# Substitutions in a minibinder against FabG

A protein surface made of small hydrophobic side chains and exposed backbone poses a particular chemical problem: a binder must cover shallow nonpolar patches closely while supplying partners for the backbone's polar groups. The site considered here, on the 3-oxoacyl-[acyl-carrier-protein] reductase FabG from an Oscillospiraceae bacterium, sets a helix rich in alanine beside a β-strand. All structures are modelled, and every gain, loss or unchanged result is an estimate from computation rather than a measurement.

Target sequence: MIGLTRALAKELGPSGITVNCVAPGVIATDMLTGLDGAALEALREETPLGRLGAPADVAGCIAFLASEAAAFLTGQVLGPNGGLVI

Starting binder, 64 residues: PFYEFEVPVGAGARNEAESLIAAAADDDDDDDDGDYHYVIIVIRVRDPDGEPRLRIIIIPYRNQ

Predicted complex (target, then binder):
Amino acid sequence: MIGLTRALAKELGPSGITVNCVAPGVIATDMLTGLDGAALEALREETPLGRLGAPADVAGCIAFLASEAAAFLTGQVLGPNGGLVI
Amino acid sequence: PFYEFEVPVGAGARNEAESLIAAAADDDDDDDDGDYHYVIIVIRVRDPDGEPRLRIIIIPYRNQ
Repeated sequence: MIGLTRALAKELGPSGITVNCVAPGVIATDMLTGLDGAALEALREETPLGRLGAPADVAGCIAFLASEAAAFLTGQVLGPNGGLVI
Repeated sequence: PFYEFEVPVGAGARNEAESLIAAAADDDDDDDDGDYHYVIIVIRVRDPDGEPRLRIIIIPYRNQ
């Protein structure tokens, strides 16, 4: 995945195209998998930001990468994980 | 398998991306092993004379 992102960024950069990757951690959805409250609380406690990720957190990263503020970013990998991968 | 979407850049892009991420997460619910991960490739085309276009590729995978 990272190698593919870099290769595409190099190939397409001269054409004015940016290629980036978002690799999120654990994303909570409503009414999913049947995780009980204790399991969710344990994940929350292990997350430095004190909550699980949501689809909105990932969407925010994608919107940023699509914006003019990210125009000089290409070939990059963003990990919106609240710090949980430590 | 992967999912590929073309998304408008602008005020609606965040809402569209949020819906796509939520849908991809629901597909993972069919397998309760809990080892699903996914990677989103964000390709932004900037046309000097046109509106920018955004293509999103969502690639689910499992750790073995």

In the starting model, the binder's helix lies against the target helix running from P55 to A66. The binder's second strand pairs with the target strand, with I40, V42 and R44 making backbone hydrogen bonds to target V22, N20 and T18, respectively. Each design is built on the running best and compared with it. Below, residues belong to the binder unless assigned to the target.

## Design 1: E18L/L20P

Both substitutions fall in the helix, where E18 rests on target P55 and A56 and L20 has no steady contact. Predicted binding is weaker, and the model no longer places the binder with confidence. Proline is the likelier cause, since it removes a backbone hydrogen-bond donor in mid-helix, although neither change is tested alone.

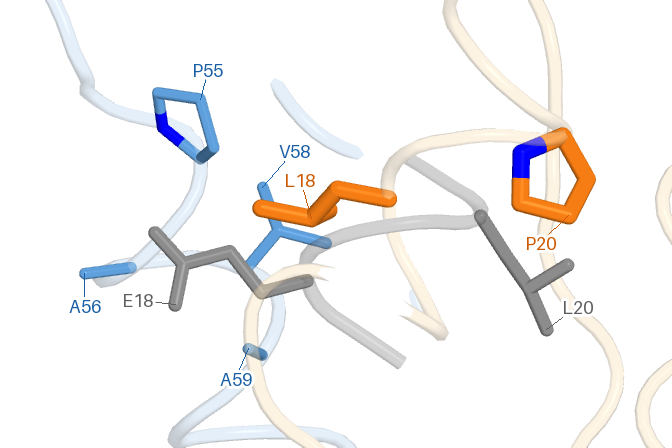
E18L/L20P near target P55, A56, V58 and A59, with old side chains in gray, new ones in orange and target residues in blue. Only one of the repeated predictions is pictured each time, with dashes for its possible hydrogen bonds; the description keeps to bonds found in a majority of the models.

## Design 2: I21N/L54I/I59T

Helical I21 packs against target P55, V58 and I62, while L54 and I59 in the third strand meet target A66 and M1. The variant comes out behind in the prediction, with no reliable binding pose. Two hydrophobic side chains have become polar, and asparagine at 21 seems especially ill suited to its nonpolar surroundings.

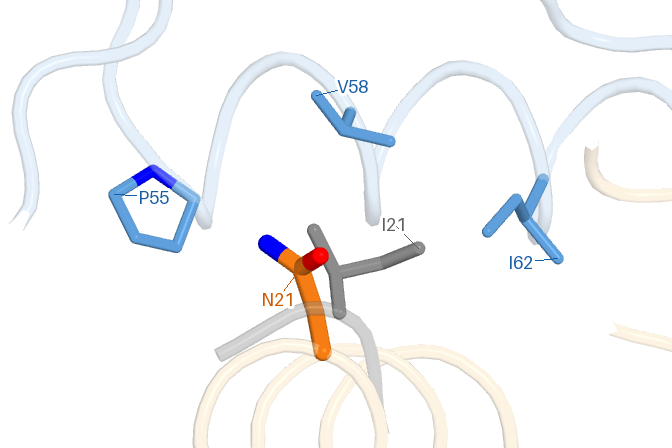
I21N beside target P55, V58 and I62.

## Design 3: A22L/D32E/R46A

A22 in the helix touches target P55, loop residue D32 has no regular partner, and R46 in the second strand only grazes target G16, E68 and A71. Computed binding is about the same, so the start remains the running best. L22 keeps the proline contact, A46 forms a backbone hydrogen bond with target G16, and I21 reaches target A59. The arginine side chain appears dispensable in this setting.

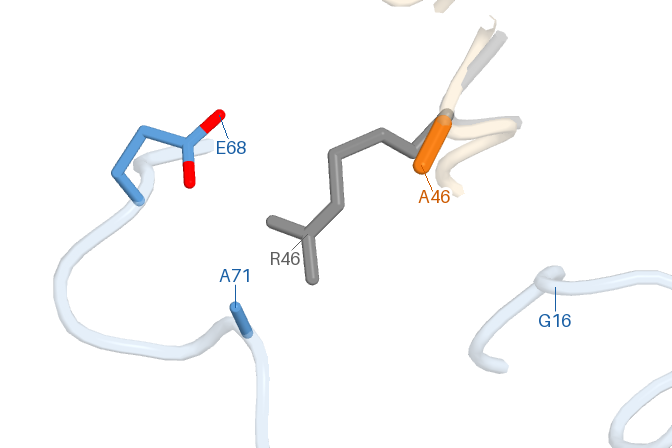
R46A with target G16, E68 and A71.

## Design 4: E18D/Y38K/I43Y

This design shortens E18, which lies on target P55 and A56, and alters two second-strand residues: Y38, which brushes target V22, A23 and P24, and I43, which packs on target V19. Predicted binding is far weaker, and the binder's position becomes uncertain. Aspartate is a poor helix former and tyrosine may crowd the paired strands, but the blame cannot be divided.

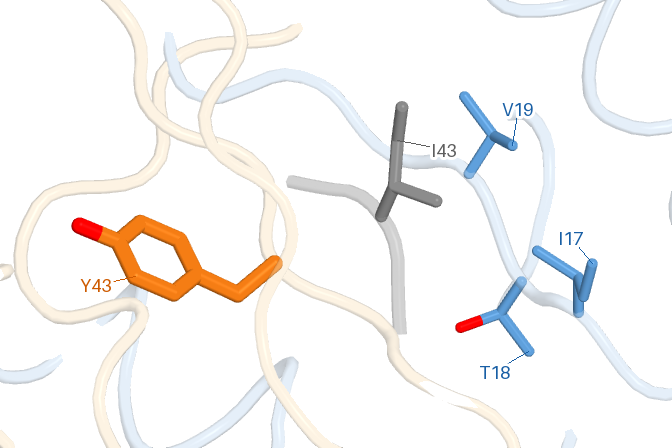
I43Y near target I17, T18 and V19, with the variant laid onto the earlier design's pose.

## Design 5: R14Q/E18D

R14 lies across target A59 and A63, one helical turn from E18 and its partners, target P55 and A56. Computed binding goes down, and no dependable pose emerges. The substitution shared with the previous design is E18D, whose shorter side chain plausibly both covers less of the target and destabilizes the helix.

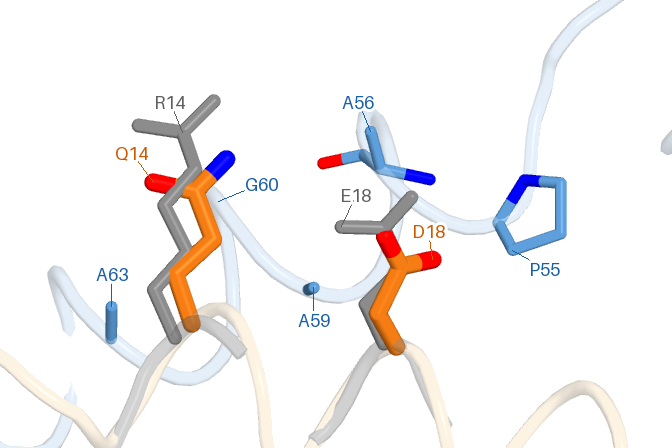
R14Q/E18D facing target P55, A56, A59, G60 and A63.

## Design 6: D29V/I40W

Helical D29 makes no steady contact, whereas I40 hydrogen-bonds through its backbone to target V22 and packs against target V22, P24 and I62. The pair is expected to hurt binding, and leaves the complex poorly defined. Tryptophan may be too large for the space between the target's strand and helix.

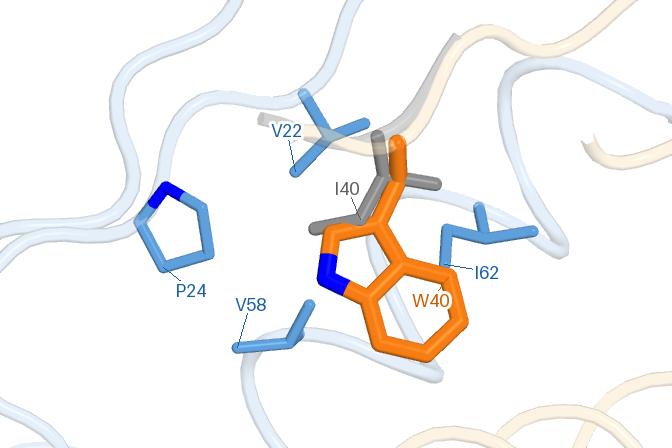
I40W among target V22, P24, V58 and I62.

## Design 7: A25I/V39E

A25 in the helix touches target T29, and V39 in the second strand packs on target M1 and C21. Predicted binding is stronger, making this the new running best. I25 reaches target I27 as well as T29, while E39 keeps the valine's partners. Added hydrophobic coverage of the target loop is a reasonable explanation, though the glutamate may also contribute.

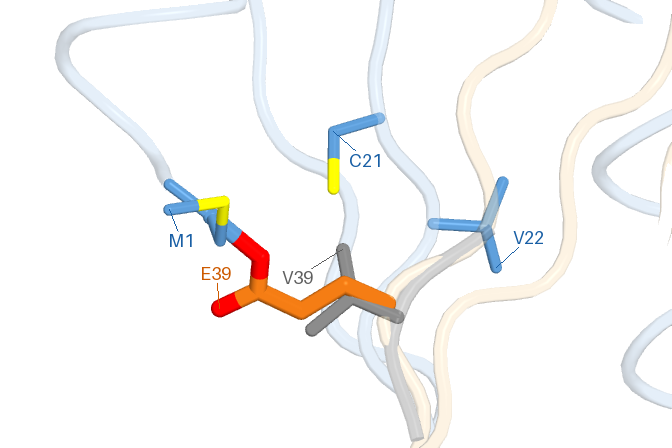
V39E beside target M1, C21 and V22.

## Design 8: A13V/I56L

Helical A13 has no consistent contact, and I56 in the third strand rests on target I62. The design comes out ahead in the prediction, and both substitutions are carried forward. V13 now meets target A63, and L56 stays on target I62, although V42 loses its contact there. Valine may extend the nonpolar interface, or leucine may fit it better.

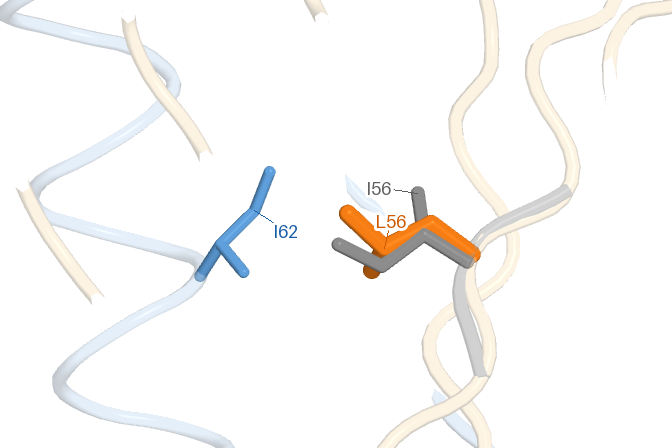
I56L against target I62.

## Design 9: D30E/Y36F

Neither D30 in the helix nor Y36 in the second strand touches the target steadily. Predicted binding is essentially unchanged, and the running best stands. E30 remains out of contact, while F36 gains a backbone hydrogen bond to target I27. That bond does not involve the ring and brings no evident benefit.

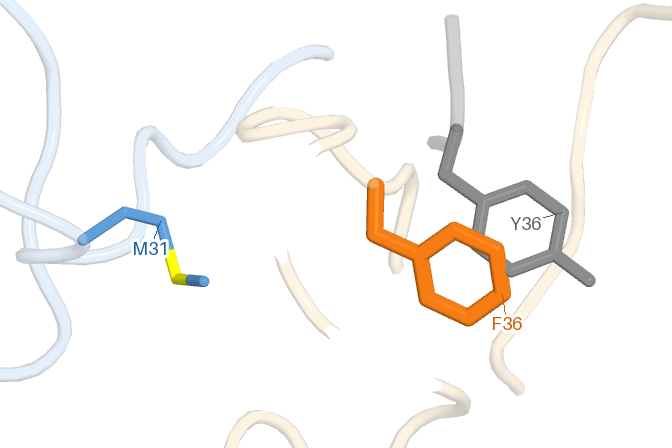
Y36F near target M31.

## Design 10: E18F/D26Y

Aromatic rings replace two helical acids: E18, on target P55 and A56, and D26, which lacks a steady partner. The prediction comes out about level, so neither is kept. F18 covers the same residues and Y26 only skims target D30. I40 and V42 gain contact with target I62 as A22 leaves target P55. Position 18 apparently accepts bulk without profiting from it.

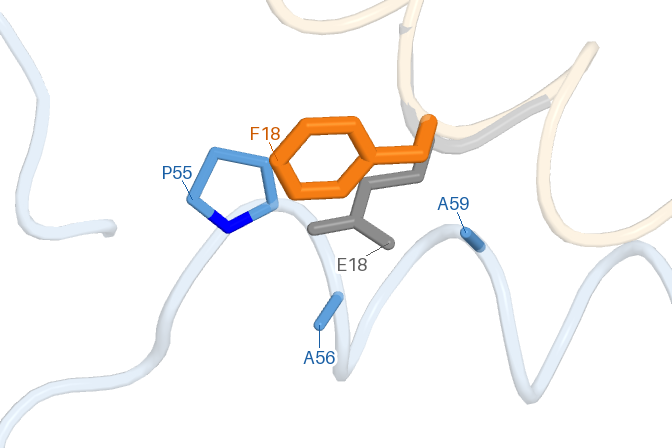
E18F over target P55, A56 and A59.

## Design 11: E18Q/I21L/A22K

All three helical residues touch target P55, with E18 also on target A56 and I21 on target V58 and I62. Computed binding hardly moves, and the running best is retained. Q18 adds target A59 and K22 stays on the proline, but L21 holds only target V58. R14 loses target A63 and I25 loses target I27. The charge at 18 seems unnecessary, and leucine appears an adequate hydrophobic replacement at 21.

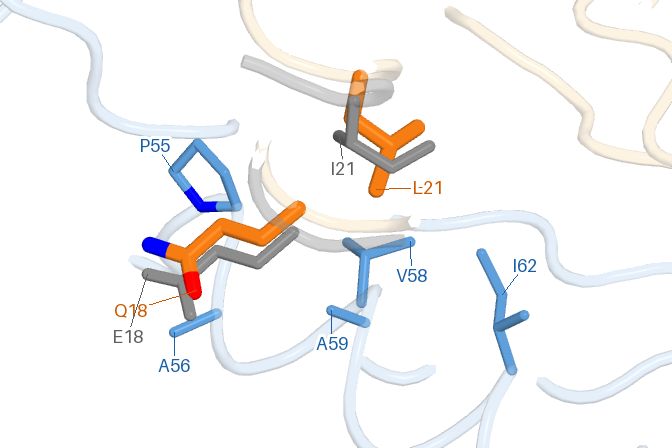
E18Q/I21L with target P55, A56, V58, A59 and I62.

## Design 12: I21R/L54A

I21 sits against target P55, V58 and I62, and L54 covers target A66 from the third strand. Computed binding goes down sharply. R21 retains only target V58, A54 scarcely reaches target A66, and R14, A22 and I25 each lose a partner, although I40 and V42 gain packing. Leucine at 21 also kept only target V58, so the likelier causes are a charge in a nonpolar patch, the truncation at 54, or both.

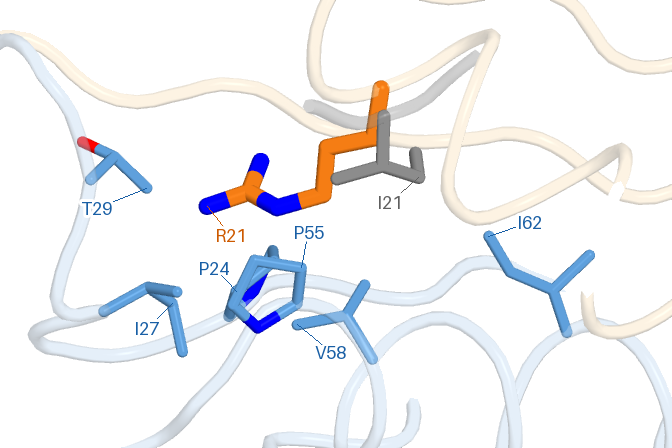
I21R among target P24, I27, T29, P55, V58 and I62.

## Design 13: R14K/D33E

Both substitutions conserve charge, at helical R14 on target A59 and A63 and at D33 in a loop with no steady contact. Predicted binding stays much as it was, and neither is adopted. K14 keeps both alanines and adds target G60, while E33 remains unengaged. Position 14 probably works through its aliphatic stem, which lysine also supplies.

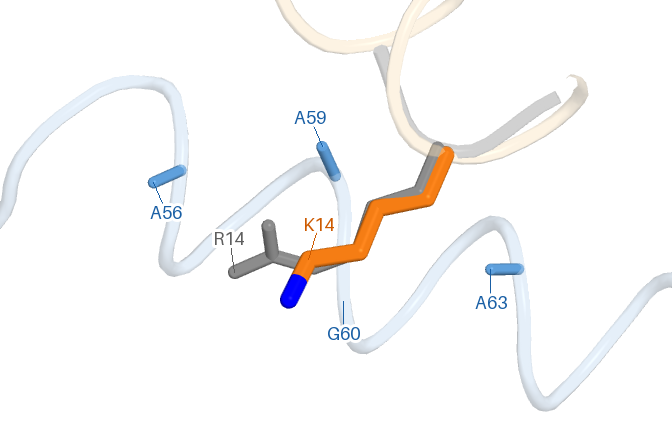
K14 and the original R14 near target A56, A59, G60 and A63.

## Design 14: E18D/E39D/R46K

E18 lies on target P55 and A56, and E39 on target M1. In the running best, R46 forms a salt bridge with target E68, hydrogen-bonds to the backbone of target G16 and S67, and packs on target A71. Together the substitutions are expected to hurt. D18 barely reaches the target helix, D39 touches target M1 and C21, K46 keeps only the salt bridge, and I25 loses target I27. Since an earlier design tolerated alanine at 46, suspicion again falls on the short aspartate at 18.

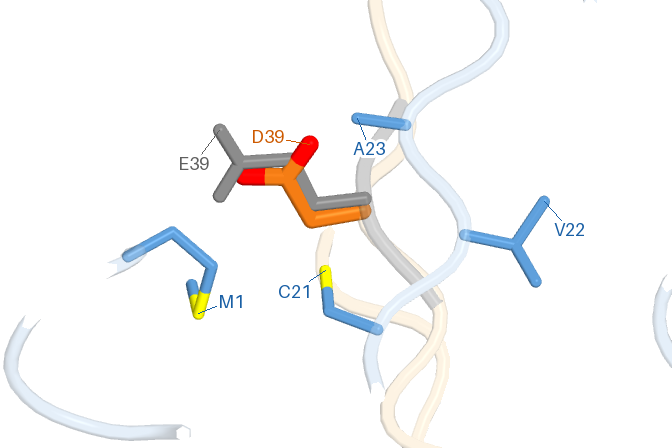
E39D beside target M1, C21, V22 and A23.

## Design 15: E18M/D26R

In the helix, E18 contacts target P55 and A56, while D26 has no regular partner. The prediction shows little difference, leaving the running best in place. M18 extends to target A59, and R26 finds no steady contact. Methionine joins glutamine and phenylalanine in suggesting that reach matters more than polarity at 18.

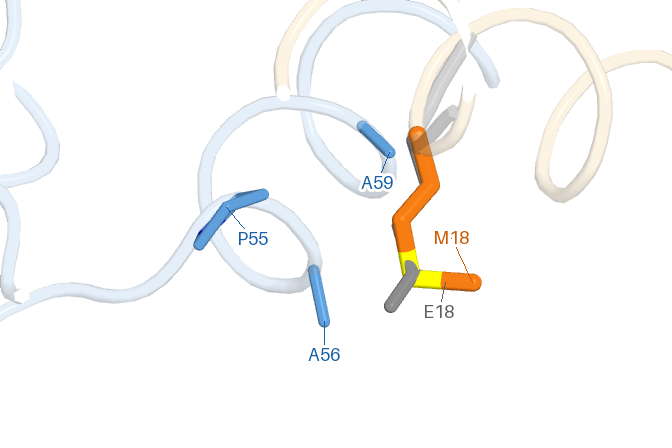
E18M over target P55, A56 and A59.

## Design 16: A22L/D26A

A22 touches target P55, and D26, one turn further along, makes no stable contact. Computed binding is comparable, and the pair is set aside. L22 stays on the proline and A26 grazes target M31. I40 and V42 gain target I62, but R14, I21 and I25 each give up a partner, so the packing seems redistributed with no net gain.

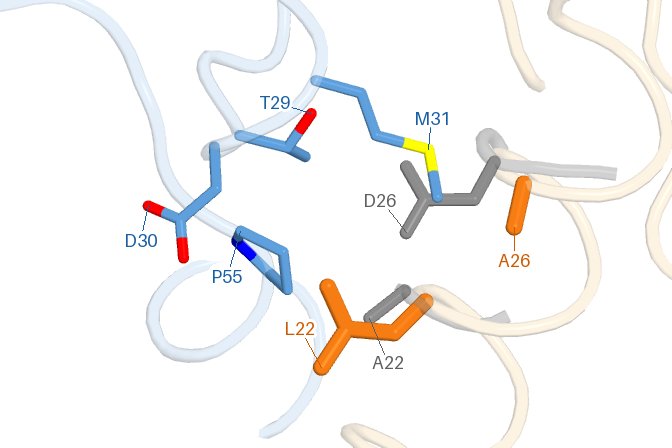
A22L/D26A near target T29, D30, M31 and P55.

## Design 17: A22L/D28V/V45Y

Here the change to A22, on target P55, is combined with changes to helical D28, which has no steady contact, and second-strand V45, which packs on target I17. Computed binding goes up, and all three enter the running best. The substituted positions keep the same partners, while I21 loses target I62, so the contacts do not explain the gain. A22L has twice appeared in neutral designs, which points tentatively to tyrosine covering target I17 more fully or valine easing repulsion in the binder's acidic stretch.

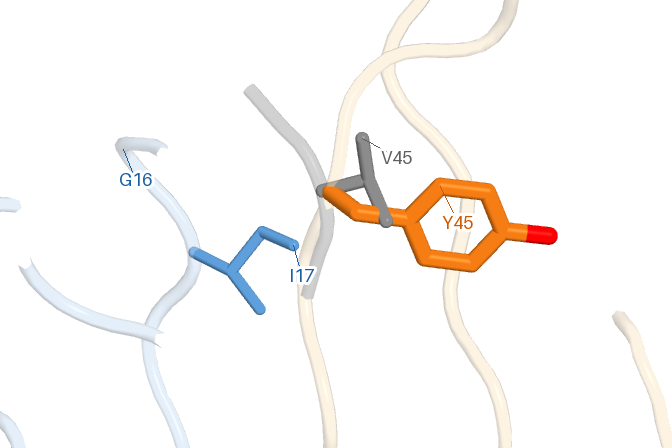
V45Y beside target G16 and I17.

## Design 18: D26E/D30K/H37N

Helical D26 and D30 lack steady contacts, and H37 in the second strand touches target I86. The combination is expected to help and becomes the running best. E26 reaches target M31, N37 lies against target G25, and L22 shifts from target P55 to T29, while K30 has no regular partner. Closer engagement of the target loop may be responsible, as may better charge balance within the binder's helix.

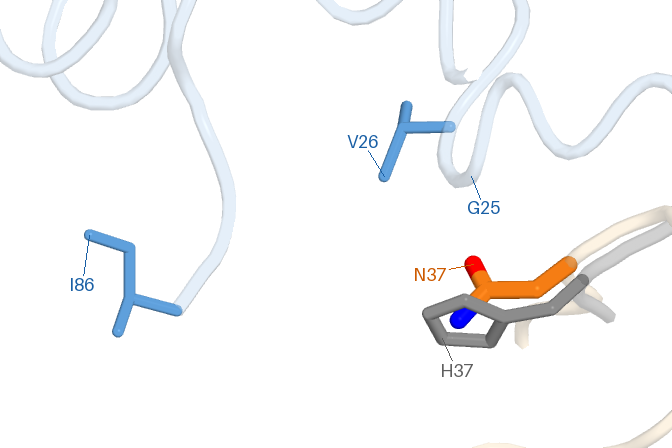
H37N with target G25, V26 and I86.

## Design 19: R14Q/E39R

R14 in the helix packs on target A59 and A63, and E39 in the second strand on target M1. Predicted binding is about equal, so the running best is unchanged. Q14 adds target G60, R39 adds target C21 and A23, and I21 regains target I62, while N37 and Y38 lose target G25 and I27. Neither position seems to need a particular charge, which also supports E18D as the liability in design 5.

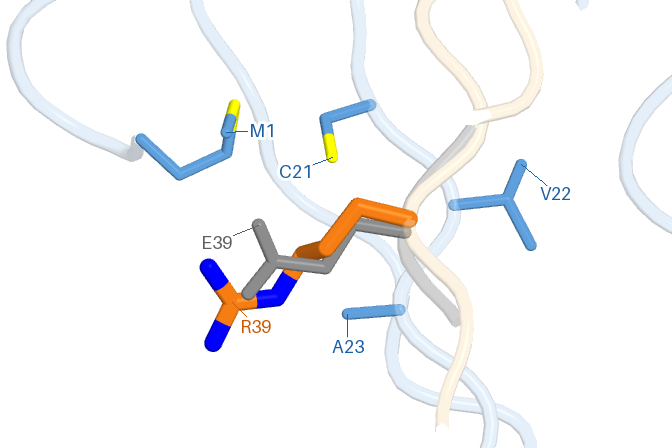
E39R beside target M1, C21, V22 and A23.

## The resulting binder

Design 18 is the best overall, carrying A13V/A22L/A25I/D26E/D28V/D30K/H37N/V39E/V45Y/I56L. Its predicted binding is far stronger than that of the start, and its interface is modelled with confidence.

Final sequence: PFYEFEVPVGAGVRNEAESLILAAIEDVDKDDDGDYNYEIIVIRYRDPDGEPRLRLIIIPYRNQ

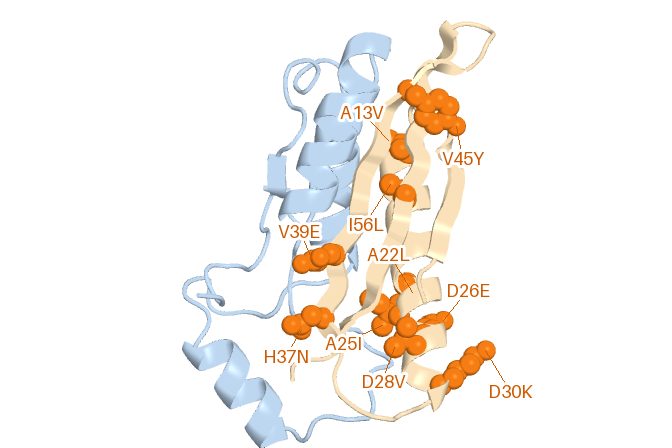
The whole final complex, with the target in pale blue, the binder in pale orange and side chains that differ from the start as orange spheres.

## What the target asks of a binder

The predictions favor a binder that pairs with the target strand while covering the neighboring helix. I40, V42 and R44 supply the backbone hydrogen bonds, with R44 and R46 forming salt bridges to target E68. I43 and Y45 cover target V19 and I17. Against the target helix, the favored residues are small hydrophobics at 13 and 17, isoleucine or leucine at 21, and leucines at 54 and 56. Positions 14 and 18 appear to need length more than charge, and 39 accepts either charge. At the target loop, the preferred design places L22, I25 and E26 against target I27, T29 and M31, with N37 on target G25.

Because the substitutions came in groups, these individual preferences remain inferences. With that caution, the predictions argue against proline within the helix, aspartate at 18, polar or charged residues at 21, truncation at 54, and large aromatic side chains at 40 and 43.